How does a binder grip a surface where exposed backbone and greasy side chains lie among acidic groups? That is the problem posed by this site on coenzyme PQQ synthesis protein D (PqqD) from Desulfocapsa sulfexigens, and the binder here is a nanobody. All structures and binding effects described are computed, and none is measured.

Target sequence: MIIKTQVYKLSKDVLRQEIDGETVLLDMKSENYFGLNDVGSHVLEMLQDGSNLDSLVSHLLSIYEIGKQQLEIDITELLQQLLDAGLISPS

Starting nanobody: QVQLQESGGGLVQAGGSLRLTCALSERIDSFRLVGWFRQPPGKEREFVASLRPSSGSTHYTDSVKGRFTISRDNAENTLYLQMNSLKTEDTAVYYCAALRRFTRDSYLDGFYWGQGTQVTVSS

Folding the sequences together gives this model.
């Protein structure tokens, strides 16, 4: 469950690689690979240093032409997917 | 369920060539990225080559540039890796991989993988 003010940070066991504009993640523990779309790649950059949902949404609104409510839904779902896959953790 | 099956591996002398084939159970155009990874003995799986079906663009890891060529046959739902000027360090299990385009509901996609085909390059 994603908490708006909770800081989340990319796991140290996750490696990033760029392949033809796609961000690809390798979880070294599970050896699973994941792909991120453009928005997901930007979120990941912010999660390297730690970020919460409010900060992510505020920053992304300055970049993408998406309604705030829809962006909050999308990023909450993305953070939940990353958390479930073990790629991020509460910090 | 997406299925990928590699073939064409084997034993080859250094300087030789092999062509790997990957049969996909779905149209290549339904994926946003397809490609080849490899796992050398005792090492982690690493990226080799990719192809973006929508544009036809290709990307290669530095160690294989100029020697390997990724290509496809859409009619046969088949991805290829032509490997020329093979070196002993190319010895690995080679995996076909595909990243499906999902609906807007997914920002994070897992790769689909084949079972792998062994390539052994002898000196």
């Amino acid at each position: 469950m994603i908490i708006k003010t909770q800081v989340y940070k990319l796991s140290k066991d996750v490696l990033r690689q760029e392949i033809d504009g796609e961000t690809v993640l390798l979880d070294m523990k599970s050896e699973n690979y994941f792909g991120l779309n453009d928005v997901g790649s930007h979120v990941l950059e912010m999660l390297q240093d730690g970020s919460n949902l409010d900060s992510l949404v505020s920053h992304l609104l300055s970049i993408y032409e998406i309604g705030k409510q829809q962006l909050e839904i999308d990023i909450t779902e993305l953070l939940q997917q990353l958390l479930d896959a073990g790629l991020i953790s509460p910090s | 369920q997406v299925q990928l099956q590699e073939s064409g591996g084997g034993l080859v002398q250094a300087g030789g060539s092999l062509r790997l084939t990957c049969a996909l159970s779905e149209r290549i155009d339904s994926f946003r990225l397809v490609g080849w990874f490899r796992q050398p003995p005792g090492k982690e799986r690493e990226f080799v080559a990719s192809l973006r079906p929508s544009s036809g663009s290709t990307h290669y890891t530095d160690s294989v540039k100029g020697r390997f060529t990724i290509s496809r046959d859409n009619a046969e739902n088949t991805l290829y890796l032509q490997m020329n000027s093979l070196k002993t360090e190319d010895t690995a299990v080679y995996y076909c991989a595909a990243l499906r385009r999902f609906t807007r509901d997914s920002y994070l996609d897992g790769f689909y993988w084949g079972q792998g085909t062994q390539v052994t390059v002898s000196s």

Residues are numbered sequentially along each chain, not by an antibody scheme. Initially, the binder's CDR3 pairs with the backbone of target Y33, G35 and N37 and reaches the helix carrying D74, L78 and Q81. CDR1 and CDR2 meet the target's acidic D20 and E22, while the framework covers target I19 and Y33.

What happens with R32N and D109R? Binder R32, in CDR1, forms a salt bridge with target E22, and D109, in CDR3, pairs backbones with target G35. The modelled interface improves greatly, and this candidate becomes the running best. The new N32 hydrogen-bonds to target E22, while R109 keeps the backbone bond. Removing an acid may suit this acidic site, but neither substitution is tested alone.

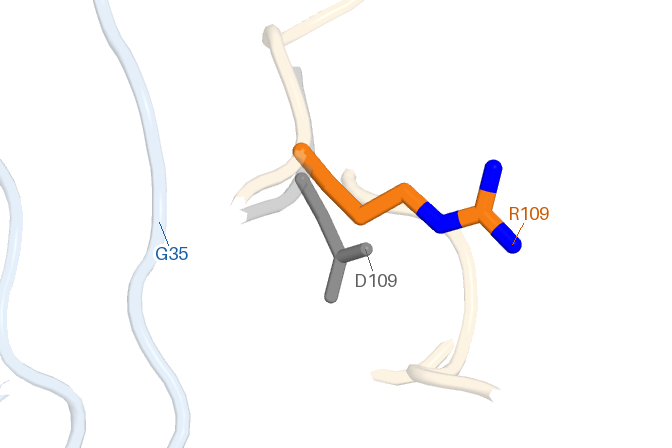
D109R beside target G35, with the old side chain gray, the new one orange and target residues blue. Only one of the repeated predictions is pictured each time, with dashes for its possible hydrogen bonds; a bond that most other predictions lack is treated as absent in the text.

How does F102P fare, replacing a CDR3 ring that rests on target G35, L36 and N37? It comes out behind in the prediction. Proline makes no lasting target contact, and although binder R109 gains bonds to target E22 and L36, these apparently cannot repay the lost packing.

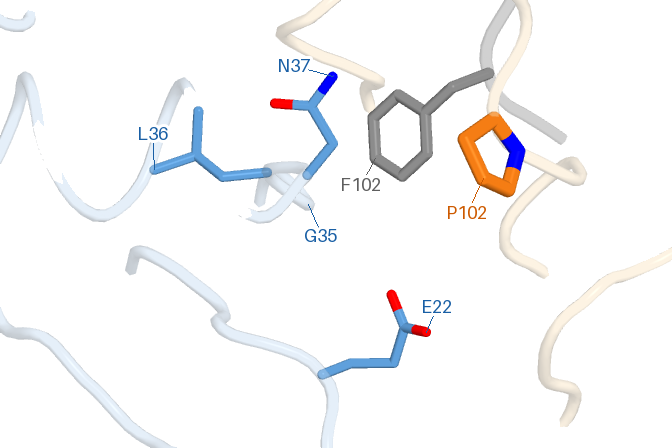
F102P with target E22, G35, L36 and N37.

What about L33R, G110W and F111L together? Binder L33 grazes target I19 and E22, G110 grazes target Y33 and F34, and F111 lies against target V24, Y33 and F34. The predicted effect is negative. Arginine forms salt bridges with target D20 and E22, and tryptophan meets target N32 and F34, but leucine loses F34. Binder F37 and R45 also lose interactions with target Y33, and R52 its bond to the target D20 backbone. These losses may outweigh the gains.

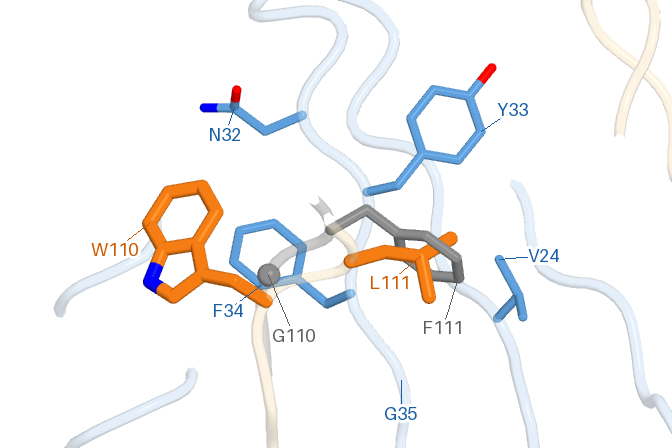
F111L and G110W with target V24, N32, Y33, F34 and G35.

What does Y107D do? This CDR3 tyrosine packs against target N37, D74 and L78, hydrogen-bonds to D74, and uses its backbone to bond with N37 and Q81. The substitution is computed to be strongly unfavorable, and no reliable binding pose emerges. Losing the ring while placing an acid near target D74 and E77 is a likely cause.

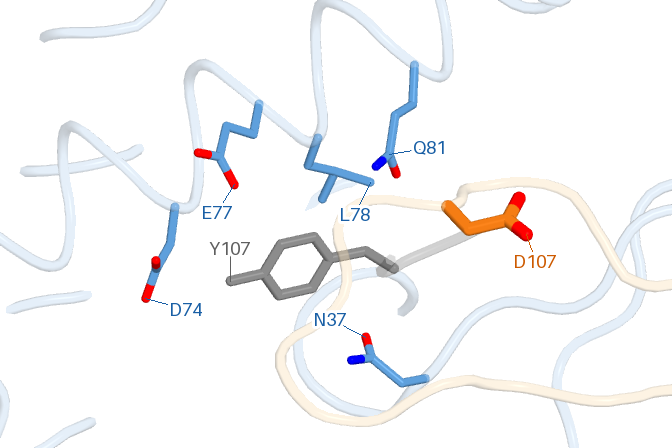
Y107D laid onto the earlier design's pose, with target N37, D74, E77, L78 and Q81.

And S50Y with Y107F? Binder S50, in CDR2, only brushes target I19, while Y107 hydrogen-bonds to target D74. The modelled interface deteriorates sharply. Phenylalanine keeps the ring packing but lacks the bonds to target D74 and Q81. Y50 settles on target I19 as binder F47 leaves it, and binder R52 and S57 lose hydrogen bonds to target D20. Crowding at 50, lost polarity at 107, or both could be responsible.

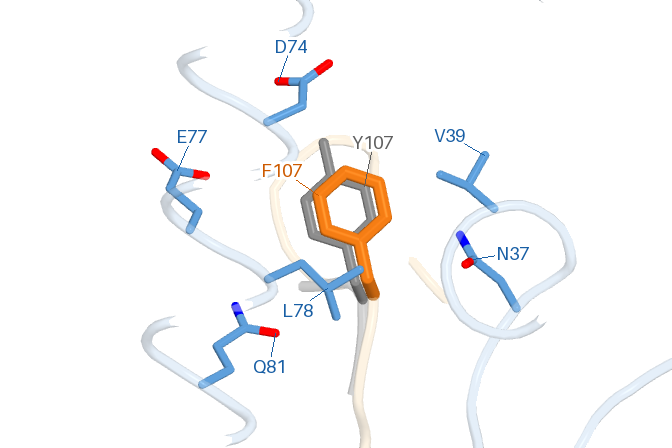
Y107F with target N37, V39, D74, E77, L78 and Q81.

How do L108I and F111L affect the hydrophobic contacts? Binder L108 nestles among target F34, L36, Q81, L82 and L87, and F111 covers target V24, Y33 and F34. The pair is predicted to destabilize the complex considerably. Isoleucine loses target L82 and L87 and a backbone bond to Q81, while leucine misses target V24. Shape seems to matter here as well as greasiness.

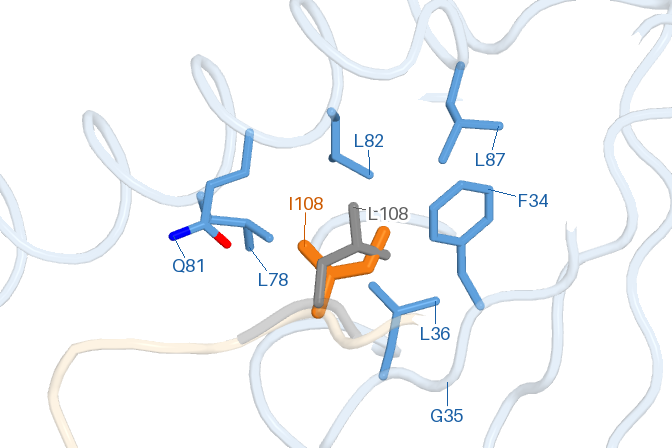
L108I with target F34, G35, L36, L78, Q81, L82 and L87.

What follows from F102P, R109S and G110R? Binder F102 covers target G35 through N37, R109 pairs with target G35, and G110 skims target Y33 and F34. This candidate is computed to be unfavorable. Serine keeps the backbone bond, R110 reaches target F34, and binder R101 gains a salt bridge to target E22 as binder N32 lets go of it. Proline again loses the ring's contacts, which may be explanation enough.

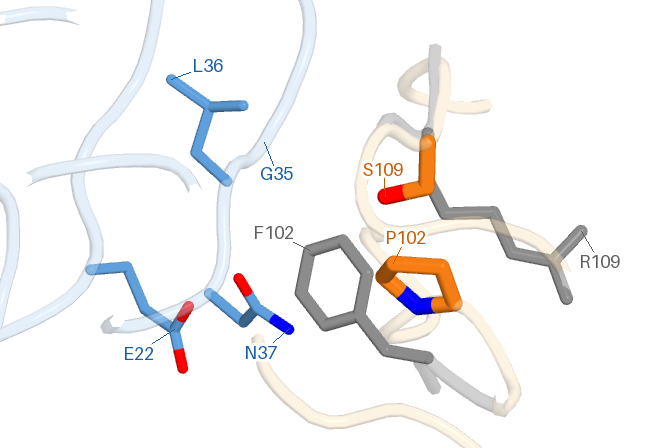
R109S and F102P with target E22, G35, L36 and N37.

What if F102P comes with F111Y? The original rings cover the target from Y33 to N37, along with V24. The candidate comes out far behind in the prediction. Proline is again out of contact, while tyrosine keeps the partners of F111. The setback exceeds that of F102P alone, suggesting a cost for the added hydroxyl that the contacts do not explain.

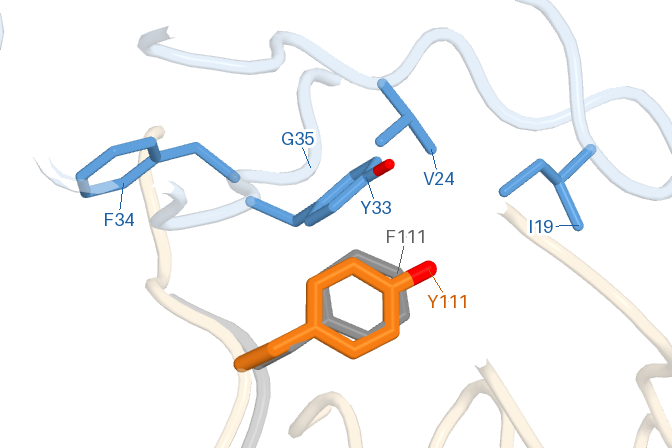
F111Y with target I19, V24, Y33, F34 and G35.

How does the site take L99H and Y107R? Binder L99 leans on target G35, and Y107 spans target N37, D74 and L78. The predicted effect is strongly negative, with no dependable pose to inspect. Both substitutions put more polar groups at packing positions, but their effects cannot be separated.

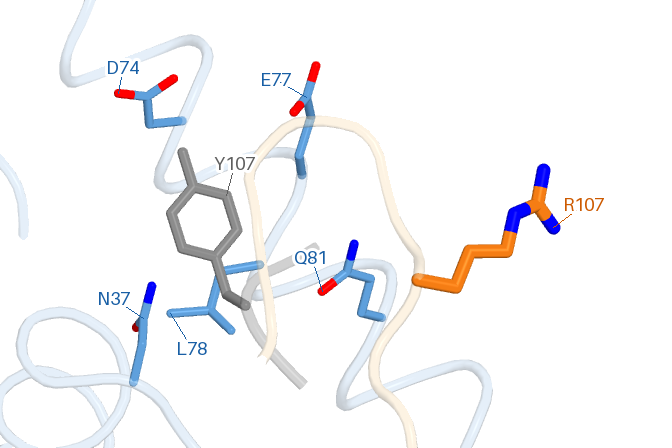
Y107R laid onto the earlier design's pose, with target N37, D74, E77, L78 and Q81.

What comes of H59K, where a CDR2 histidine touches and hydrogen-bonds to target D20? The prediction is essentially unchanged, and the running best keeps histidine. Lysine touches the same aspartate without a hydrogen bond or salt bridge, so nearby positive charge seems to add little here.

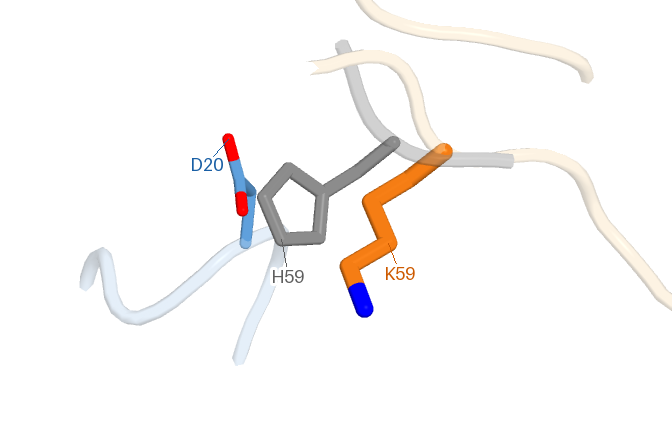
H59K beside target D20.

What about R104L with F111Y? Binder R104 forms a salt bridge with target D74, and F111 sits on target V24, Y33 and F34. The pair is computed to be highly unfavorable and cannot be placed with confidence. Leucine cannot form that bridge, and the added hydroxyl may again be costly, though both explanations are tentative.

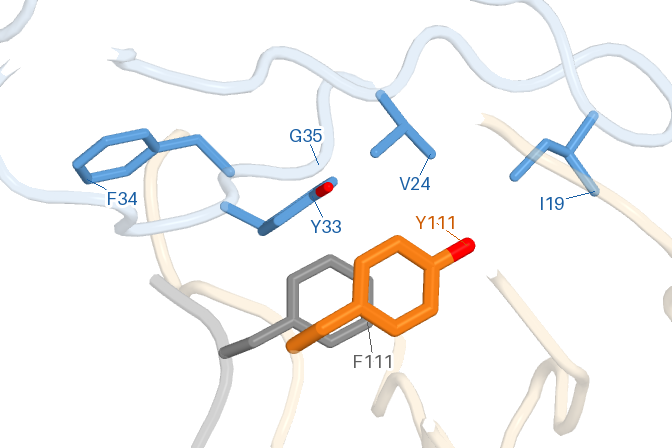
F111Y amid target I19, V24, Y33, F34 and G35.

How does Y107H fare, replacing the tyrosine that meets target N37, D74, L78 and Q81? It is predicted to stabilize the complex and joins R32N and D109R in the running best. Histidine keeps the backbone pairing with target N37, adds another hydrogen bond to it, and packs against target V39 and L78. The bond to target D74 is therefore dispensable in the model, and a compact ring with a polar group appears to suit this spot.

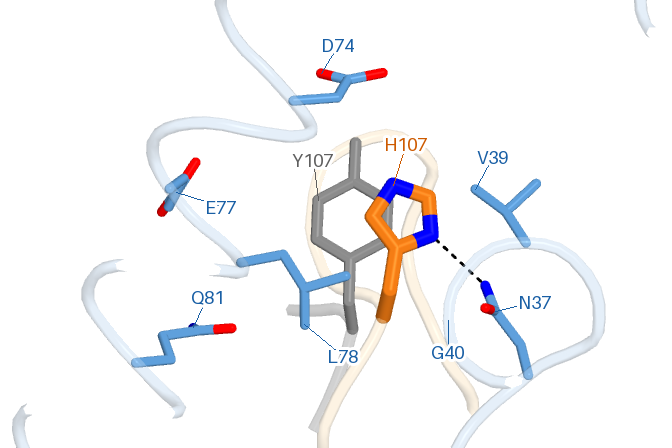
Y107H with target N37, V39, G40, D74, E77, L78 and Q81.

What do S50R, R109S and G110L bring? Binder S50 lightly touches target I19 and D20, R109 pairs with target G35, and G110 skims target Y33 and F34. The modelled interface deteriorates markedly. R50 gains a salt bridge to target D20, S109 keeps the pairing, and L110 meets target F34. However, binder R52 and S57 lose hydrogen bonds to target D20, and R45 loses one to target Y33. The bulkier newcomers may disturb the fit.

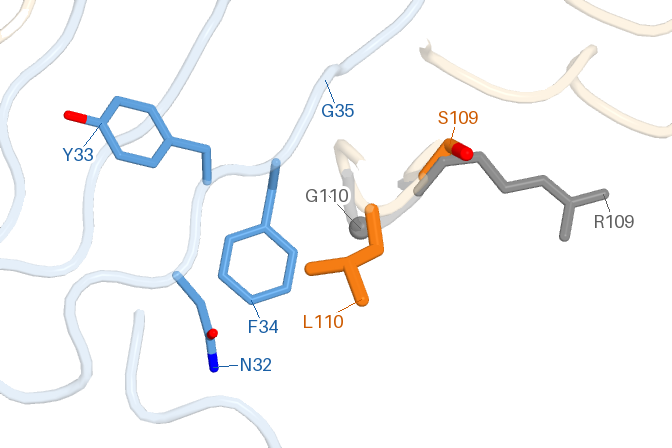
R109S and G110L with target N32, Y33, F34 and G35.

And F102R with H107N? Both binder rings touch target N37, with F102 also on target G35 and L36, and H107 on target V39 and L78. This candidate falls far behind in the prediction, without a trustworthy pose. Removing both rings plausibly takes away too much packing.

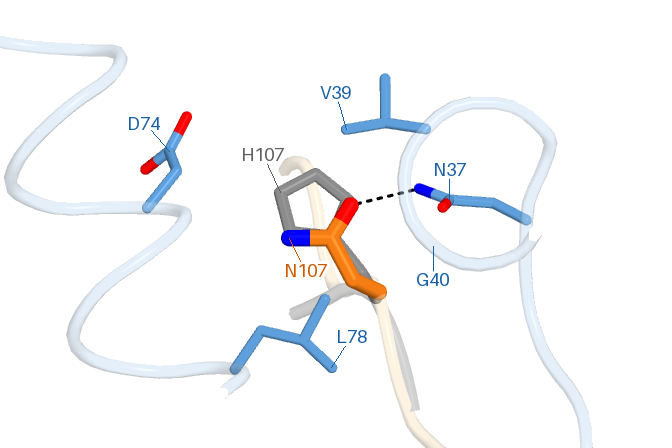
H107N with target N37, V39, G40, D74 and L78.

What happens with S50N, R104Q and G110S? All three binder residues now make only glancing contact: S50 with target I19 and D20, R104 with target D74, and G110 with target Y33 and F34. The predicted effect is positive, and all three substitutions enter the running best. N50 hydrogen-bonds to target D20, S110 rests on target F34, and Q104 stays peripheral. Binder L33 gains target E22, while S57 loses its bond to target D20 and L108 loses target L87. Modest polar side chains may fill gaps without crowding, though none can be credited individually.

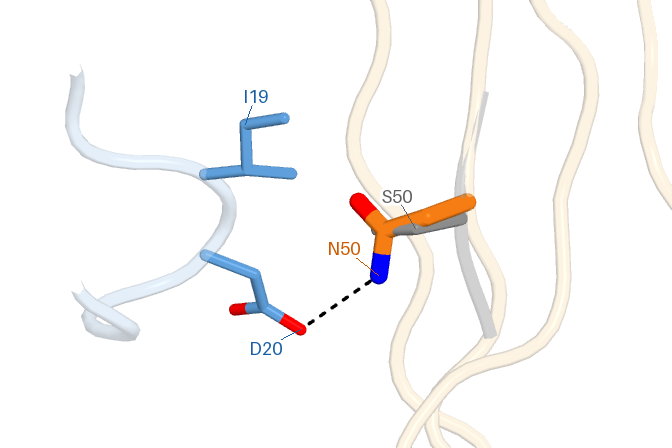
S50N with target I19 and D20.

How do H59R and L99Y fare, replacing residues that lie against target D20 and G35, respectively? They are predicted to destabilize the complex severely. No credible pose results, so contacts offer no explanation, though tyrosine may fit poorly against the target's backbone.

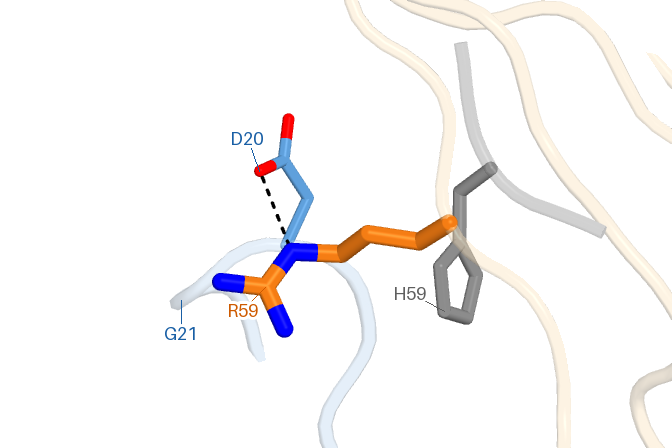
H59R with target D20 and G21.

Which design is best overall? It carries R32N, S50N, R104Q, Y107H, D109R and G110S, and comes out far ahead of the start in the prediction, with moderate confidence in its modelled interface.

Final nanobody: QVQLQESGGGLVQAGGSLRLTCALSERIDSFNLVGWFRQPPGKEREFVANLRPSSGSTHYTDSVKGRFTISRDNAENTLYLQMNSLKTEDTAVYYCAALRRFTQDSHLRSFYWGQGTQVTVSS

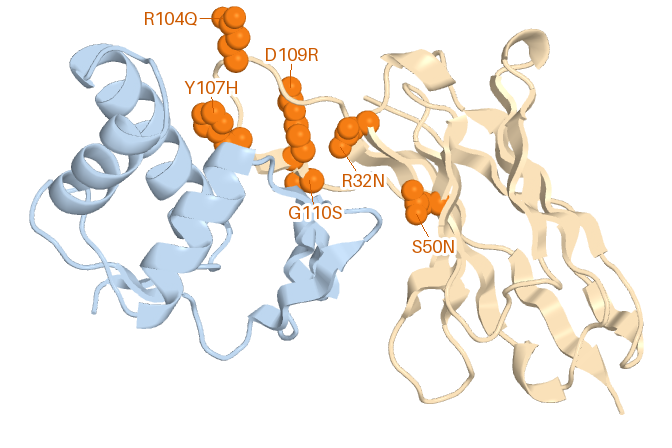
The whole final complex, with the target pale blue, the binder pale orange and side chains that differ from the start as orange spheres.

What does this target want from a binder? The predictions favor a CDR3 whose backbone at 107, 109 and 111 pairs with target N37, G35 and Y33. Around it, they favor phenylalanine at 102 and 111, a polar ring such as histidine at 107, and leucine at 99 and 108, although the leucines are only replaced in combinations. Framework F37, R45, F47 and W113, never varied, cover target I19 and Y33. Facing target D20 and E22, the favored arrangement is binder R52 accompanied by neutral hydrogen-bonding side chains at 32 and 50.

The predictions disfavor an acid at binder 107, proline at 102, and combinations with bulky residues at 50 or 110. They also suggest that a new salt bridge is a poor trade when established packing or backbone hydrogen bonds are lost.